Side-chain changes in a nanobody designed against human RPUSD3

The target is the human mitochondrial mRNA pseudouridine synthase RPUSD3.

Target sequence: LGVRPVPEDAGFGTEARHQRQPRGSCQRSGPLGDQPFAGLLPKNLSREELVDALRAAVVDRKGPLVTLNKPQGLPVTGKPGELTLFSVLPELSQSLGLREQELQVVRASGKESSGLVLLSSCPQTASRLQKYFTHARRAQRPTATYCAVTDGIPAASEGKIQAALKLEHIDGVNLTVPVKAPSRKDILEGVKKTLSHFRVVATGSGCALVQLQPLTVFSSQLQVHMVLQLCPVLGDHMYSARVGTVLGQRFLLPAENNKPQRQVLDEALLRRLHLTPSQAAQLPLHLHLHRLLLPGTRARDTPVELLAPLPPYFSRTLQCLGLRLQ

Starting nanobody, numbered sequentially rather than by an antibody scheme: EVQLVESGGGLVKPGGSLRLSCAASGFTFSNYAAAWFRQAPGKEREFVSAISWSGSTYYADSVKGRFTISRDNAKNSLYLQMNSLRAEDTAVYYCAATPGYEDFYGSHEYDYWGQGTLVTVSS

Here is the predicted structure of the unmutated complex.
Amino acid sequence: LGVRPVPEDAGFGTEARHQRQPRGSCQRSGPLGDQPFAGLLPKNLSREELVDALRAAVVDRKGPLVTLNKPQGLPVTGKPGELTLFSVLPELSQSLGLREQELQVVRASGKESSGLVLLSSCPQTASRLQKYFTHARRAQRPTATYCAVTDGIPAASEGKIQAALKLEHIDGVNLTVPVKAPSRKDILEGVKKTLSHFRVVATGSGCALVQLQPLTVFSSQLQVHMVLQLCPVLGDHMYSARVGTVLGQRFLLPAENNKPQRQVLDEALLRRLHLTPSQAAQLPLHLHLHRLLLPGTRARDTPVELLAPLPPYFSRTLQCLGLRLQ
Amino acid sequence: EVQLVESGGGLVKPGGSLRLSCAASGFTFSNYAAAWFRQAPGKEREFVSAISWSGSTYYADSVKGRFTISRDNAKNSLYLQMNSLRAEDTAVYYCAATPGYEDFYGSHEYDYWGQGTLVTVSS
């Protein structure tokens, strides 16, 4: 394994720059009523309510840049008429006093994850940043750092995860499937090589707090990368069933034979989280885009760091499991 | 060799219609999401419309109701029907494709690009 750790300038320095630690505690039985996880979007959200929620989710404004902390479960794009981030950008722009300036999505966490979304009211700024992110990925220089809680502890404390991935359409669902030893024909048929770096920040209760830095773009790559490490992300109801356990040992199940299922947690973990099995089936995905590095305004300026606070449900989980970013 | 080749551009009067085509070769088109982007002179490339490999469609607000994206996987082709054309639709239109995406709004999501076809809307 003599591979060097991800360079420090690659973004793993967020430990020391953790935003205010949540003060919530893992007390008593979960949230009262039917929604045990604080900070989630309501299920019957109107268009006006979404715009209000996104306005409240603004964590930074610098020049033409607007930074949001996106709630888990909000799609960035979708079908016409579907309520998405993209669909309400005109109203959000107006709400922020940018009336004749259209907001463009520069970078966003995916539907199932939470965290940073970077918007720009200036097309030239958006284009420059998109080029910067593309260049950084090609140079294997991470700019994005996700935080995840995993069910299981990776064998290595840090390293790289490489996988060839393909999208499969099964029963109306787009599923990301690993492909072993892809051929040239596989590549032409849509298989893409993916790469992420990871570092285990803390462990406790059979779980890990992991920082993940994707170096490629592919649907659900971080979730599948963690499944391949036999350490599914907590709240992963799409891919976690691909990890089976027999006699205390974990192994990978064939992806084609394992449709999405609600994640099943062992009893010890349920007790630590103070959740019933029914509540655990409603766990939000614990994958959060926590940090983005942007270029400085001038060539000599230090990179600008954008941070999104951990969602309340994420912070509660950390408290229950004794995990800390520091 | 992977290729995307656009065609169907030309000169059209305001209010007119035009249909763009994109022929894909060298890869299994049906496994890809595809999109149209455009670039007006002196401006940055912008998203127009996208269609997923399962057929879901997406449109920029500026073209909703006027443009229709479609695909024919048997012919390895992507189409853009443009109706009620306006002067501001004048641009070079590009076809793009990707095998995998989180969201297909951003140009950085797309691996393959065509050379473009010019659409000019003027009196």

All structures and binding effects described here come from computation, not measurement.

1. The first step changes the binder's serine 56 to threonine in CDR2 and glycine 106 to serine in CDR3. Ser56 grazes target Lys79, while Gly106 has no steady partner. The pair is disfavored by the calculation, and the starting design stays. The variant cannot be placed reliably on the target, so contacts offer no explanation.

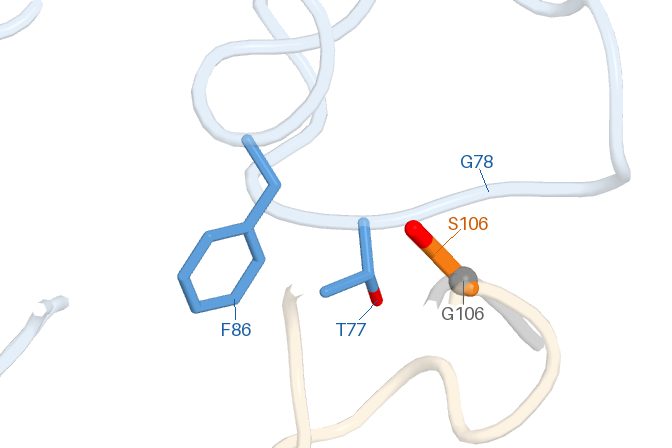
Glycine 106 to serine with target Thr77, Gly78 and Phe86, the old binder laid onto the new pose (old side chain gray, new orange, target residues blue). Throughout, dashed lines are the polar contacts of just the one model drawn; a bond that most other predictions lack is treated as absent in the text.

2. Glycine 106 to serine is now paired with aspartate 103 to leucine, also in CDR3. Asp103 rests against target Val76. Predicted binding is probably reduced, and neither change is kept. No dependable binding geometry emerges to show whether leucine reaches the hydrophobic valine.

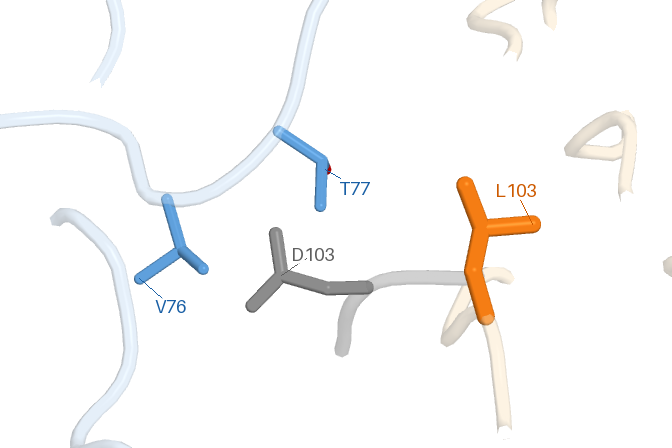
Aspartate 103 to leucine, with target Val76 and Thr77.

3. Tyrosine 32 to tryptophan, in CDR1, accompanies glycine 106 to serine. Tyr32 hydrogen-bonds to the backbone of target Leu188 and lies against target Gly190. The variant scores slightly above the start and becomes the best design so far. Trp32 keeps the glycine contact but loses the hydrogen bond, and Ser106 brushes target Gln130. Either change could supply the small gain.

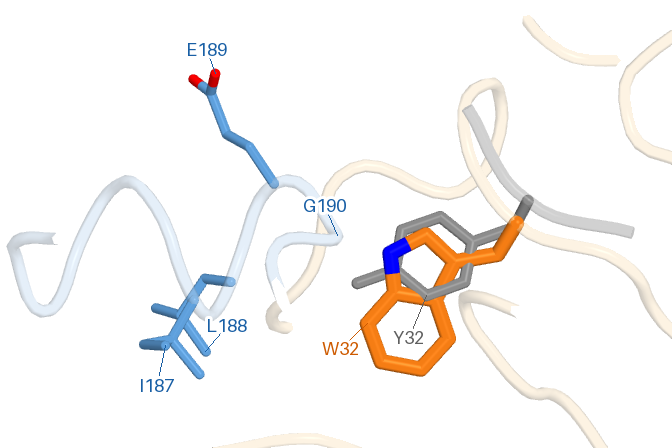
Tyrosine 32 to tryptophan, with target Ile187 through Gly190.

4. This step changes tryptophan 32 to tyrosine and, in CDR3, serine 107 to threonine. Trp32 covers target Gly190, and Ser107 lightly meets target Gln130. The result is expected to be a weaker binder and is set aside. Its placement is uncertain, though threonine's branched side chain may fit the loop poorly.

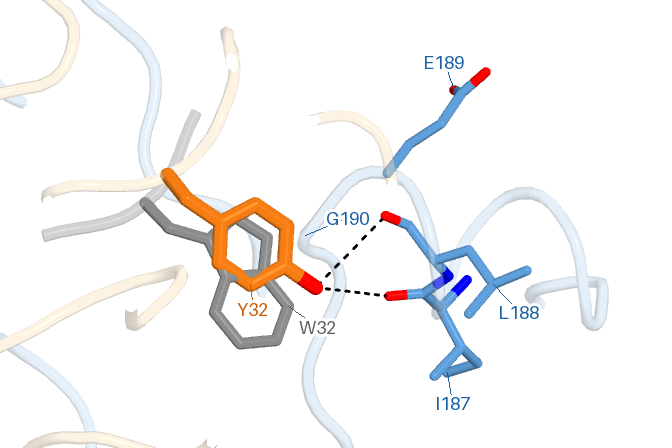
Tryptophan 32 to tyrosine, with target Ile187 through Gly190.

5. Tryptophan 32 to tyrosine is next combined with serine 54 to glutamate in CDR2. Trp32 lies on target Gly190, whereas Ser54 has no lasting contact. Predicted binding is improved, and both changes are carried forward. Tyr32 keeps the glycine contact and hydrogen-bonds to the backbone of target Ile187, while Glu54 bonds to target Asn174. The tyrosine hydroxyl and glutamate's longer reach may both help.

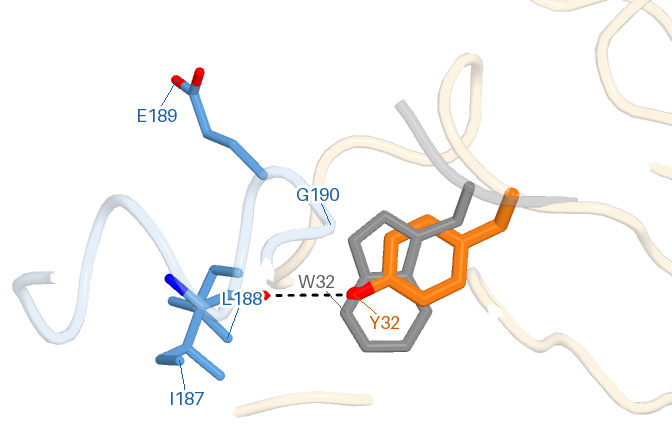
Tryptophan 32 to tyrosine, beside target Ile187, Leu188, Glu189 and Gly190.

6. A single change, glutamate 54 to arginine, replaces the residue bonded to target Asn174. Predicted binding is essentially unchanged, so Glu54 stays. Arg54 lies against target His169 and hydrogen-bonds to it, and binder Trp53 gains contact with target Glu168. Charge seems to matter little here, perhaps because either side chain finds a polar partner.

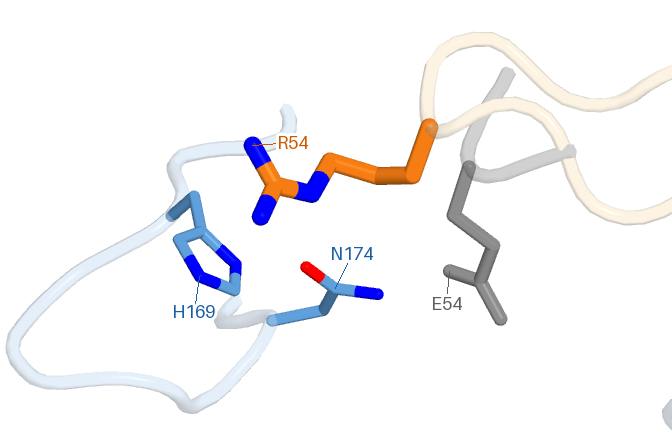
Glutamate 54 to arginine, with target His169 and Asn174.

7. Glutamate 54 to serine comes with glutamate 102 to aspartate in CDR3. Glu54 bonds to target Asn174, and Glu102 sits against target Val217 and Phe218. The calculation probably disfavors the pair, which is dropped. Ser54 only skims the asparagine, and Asp102 scarcely reaches target Thr77 and Ser219. Shortening both side chains may sacrifice contacts without adequate replacement.

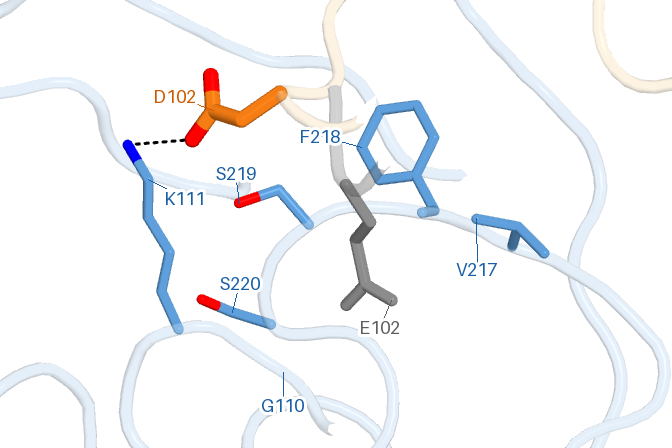
Glutamate 102 to aspartate, with target Gly110, Lys111 and Val217 through Ser220.

8. Glutamate 54 to serine is tried with glutamate 109 to aspartate in CDR3. The old residues contact target Asn174 and Val217, respectively. This combination is predicted to stabilize the complex and becomes the best design so far. Asp109 forms a salt bridge with target Arg137, while Ser54 grazes the asparagine. Binder Gly100 gains backbone hydrogen bonds to target Ser219, and binder Trp53 meets target Glu168. These gains plausibly outweigh losses elsewhere, including a salt bridge between framework Glu44 and target Lys131.

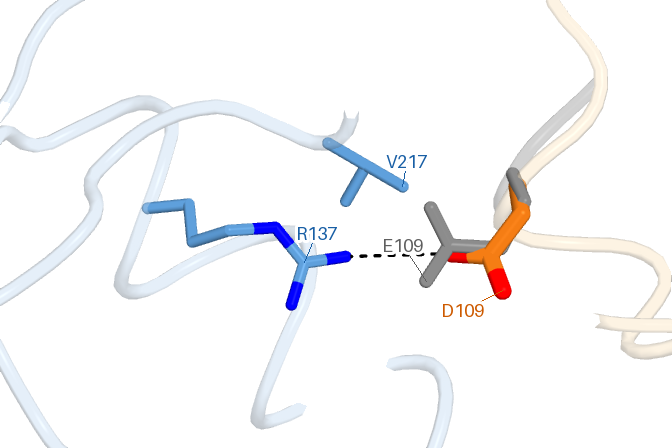
Glutamate 109 to aspartate, with target Arg137 and Val217.

9. The changes are serine 107 to proline and aspartate 109 to glutamate. Ser107 brushes target Gln130, and Asp109 pairs with target Arg137. The variant scores far below the best design so far and is discarded. No reliable complex is obtained. Proline may distort CDR3 by restricting its backbone, but its effect is not isolated.

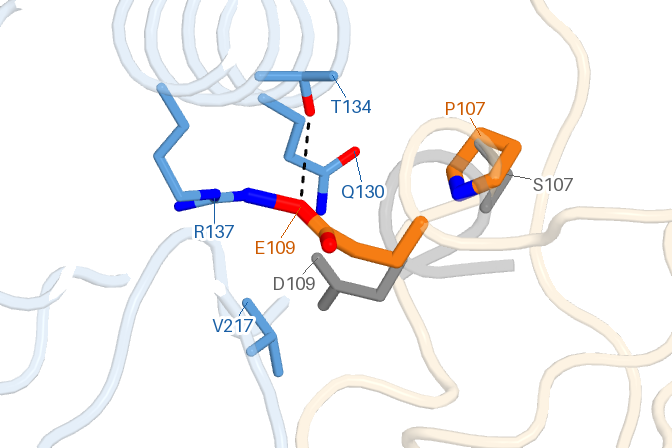
Aspartate 109 to glutamate and serine 107 to proline, with target Gln130, Thr134, Arg137 and Val217.

10. Within CDR3, glutamate 102 to tyrosine joins histidine 108 to leucine. Glu102 now only skims target Thr77, Leu167 and Ser219. His108 lies along the target helix bearing Gln130, Lys131 and Thr134, its backbone hydrogen-bonded to the threonine. Predicted binding is greatly reduced, and both changes are rejected. The binder's position is unresolved; leucine may suit this polar helix face poorly, or tyrosine may be too bulky.

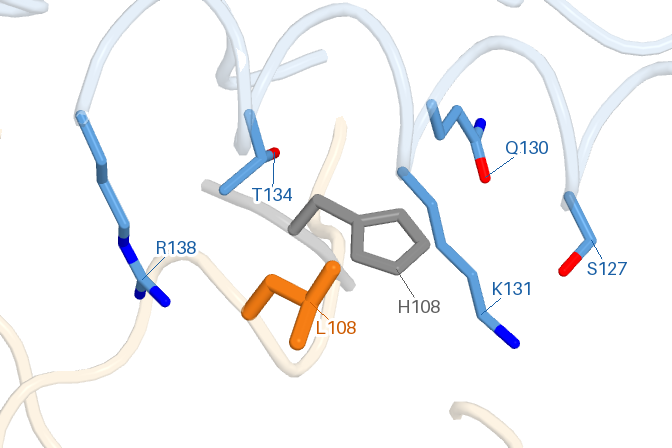
Histidine 108 to leucine, with target Ser127, Gln130, Lys131, Thr134 and Arg138.

11. Tyrosine 58 to phenylalanine, in CDR2, accompanies aspartate 109 to glutamate. Tyr58 rests on target Thr77 and Gly78, and Asp109 bridges to target Arg137. The calculation strongly disfavors the pair, so neither is kept. Without a trustworthy model of the complex, the missing hydroxyl and the longer acid both remain possible causes.

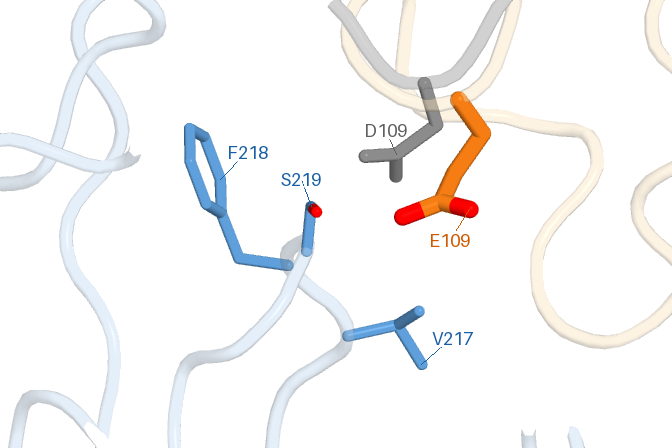
Aspartate 109 to glutamate with target Val217, Phe218 and Ser219, the old binder laid onto the new pose.

12. This step combines aspartate 103 to threonine with aspartate 109 to glutamate. Asp103 has marginal contact with target Val76, Thr77 and Gly110, while Asp109 pairs with target Arg137. The variant is expected to be a much weaker binder and is dropped. It has no well-defined placement, and branching at Thr103 may strain the loop.

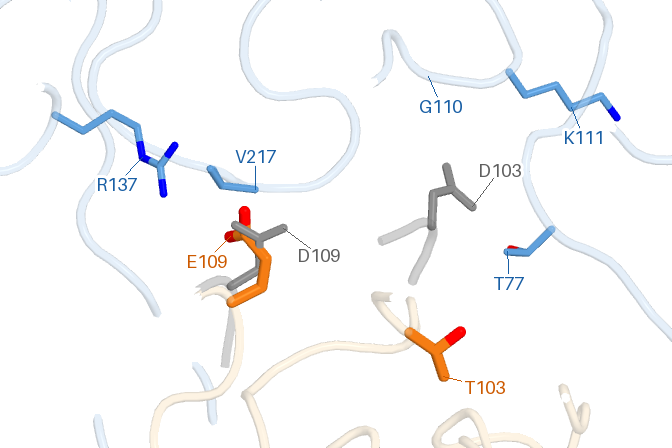
Aspartate 109 to glutamate and aspartate 103 to threonine, with target Thr77, Gly110, Lys111, Arg137 and Val217.

13. Aspartate 103 to glycine is combined with aspartate 109 to glutamate, replacing the same lightly engaged and salt-bridged residues. The calculation favors this variant, making it the best design so far. Gly103 has no steady contact, while Glu109 keeps the bridge to target Arg137 and hydrogen-bonds to target Thr134. Target Ser219 gains a bond with binder Glu102 and loses one with binder Gly100. Only position 103 differs from step 12, so glycine is clearly preferred to threonine, perhaps because its flexibility lets neighboring residues settle.

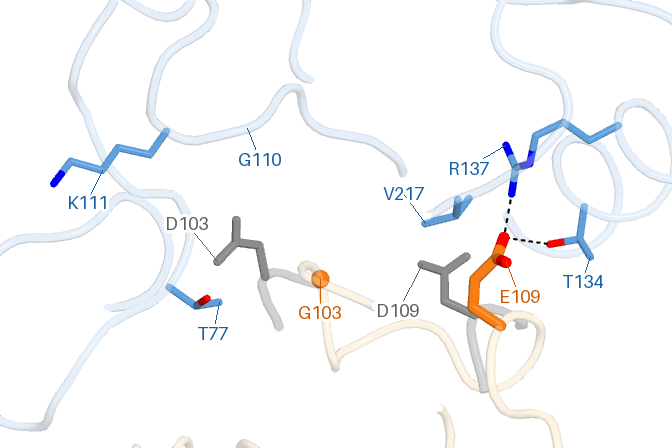
Aspartate 109 to glutamate and aspartate 103 to glycine, with target Thr77, Gly110, Lys111, Thr134, Arg137 and Val217.

14. The sole change is glycine 100 to leucine in CDR3, where the binder's backbone hydrogen-bonds to that of target Ser219. It is predicted to destabilize the complex severely and is not retained. Leu100 contacts target Val217 and Phe218, but the backbone bond disappears. Binder Tyr101 shifts from target Val217 to Leu167, and binder Trp53 leaves target Glu168 and His169 for a bond to Asn174. The added bulk probably holds the backbones apart.

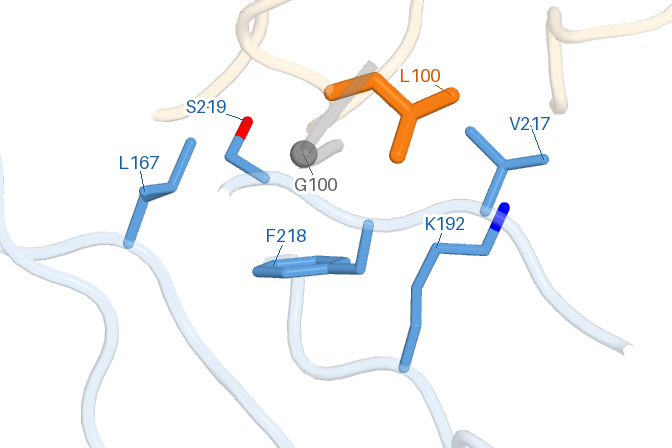
Glycine 100 to leucine, with target Leu167, Lys192 and Val217 through Ser219.

15. Serine 56 to aspartate comes with glycine 103 to aspartate. Ser56 now rests against target Lys79, and Gly103 has no regular partner. The pair scores far below the best design so far and is rejected. Asp56 meets the lysine without forming a salt bridge, and Asp103 grazes target Val106, Arg107 and Ala108. Despite new contacts elsewhere, binder Gly100 and Glu102 lose their hydrogen bonds to target Ser219, which may explain the decline.

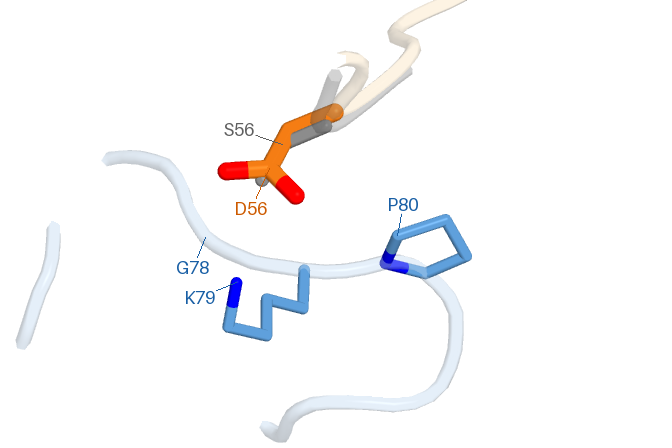
Serine 56 to aspartate, with target Gly78, Lys79 and Pro80.

16. Alanine 35 to glycine, in CDR1, is paired with glycine 103 to aspartate. Neither old residue steadily touches the target. Predicted binding is about the same, and the best design so far stands. The new residues also lack partners, while binder Tyr105 gains a bond to the backbone of target Ala108 and binder Ser56 leaves target Lys79. Aspartate is thus tolerable at 103 here, which casts suspicion on Asp56 in step 15, although Gly35 could be compensating.

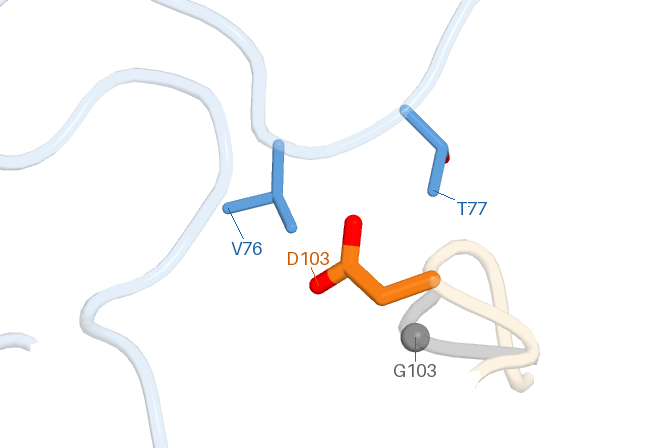
Glycine 103 to aspartate, with target Val76 and Thr77.

The best design overall comes from step 13 and is expected to be a far stronger binder than the start, with moderate confidence in its modelled interface. Its net changes are aspartate 103 to glycine and glycine 106 to serine, neither of which is tried alone.

Final sequence: EVQLVESGGGLVKPGGSLRLSCAASGFTFSNYAAAWFRQAPGKEREFVSAISWSGSTYYADSVKGRFTISRDNAKNSLYLQMNSLRAEDTAVYYCAATPGYEGFYSSHEYDYWGQGTLVTVSS

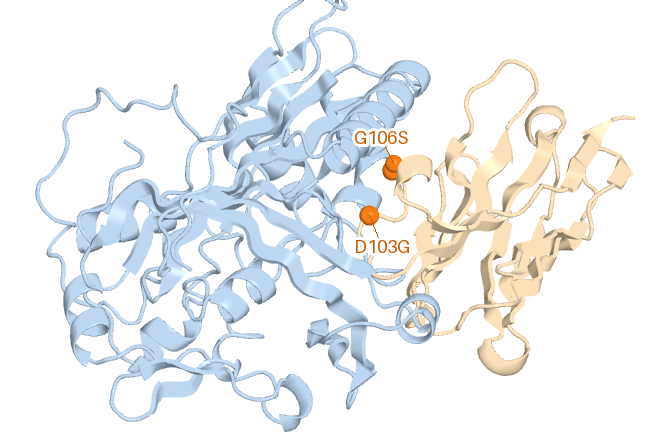
The final complex, with the target pale blue, the binder pale orange and the side chains that differ from the start as orange spheres.

The predictions favor a binder with aromatic side chains in its first two loops: Phe27 and Tyr32 along target Ile187 through Gly190, Trp53 against target Leu167 through His169, and Tyr58 on target Thr77 and Gly78. Binder position 54 accepts either charge.

In CDR3 they favor small residues among polar anchors. Gly100 and Glu102 hydrogen-bond to target Ser219, Gly103 may lend flexibility, and Ser106 and His108 meet the target helix around Gln130. An acid at 109, of either length depending on the rest of the loop, pairs with target Arg137, as binder Asp111 does with target Lys192.

The clearest thing to avoid in the binder is bulk at 100. On the weaker evidence of paired changes, the predictions also discourage threonine or leucine at 103, threonine or proline at 107, aspartate at 56, and replacement of Tyr58, Glu102 or His108.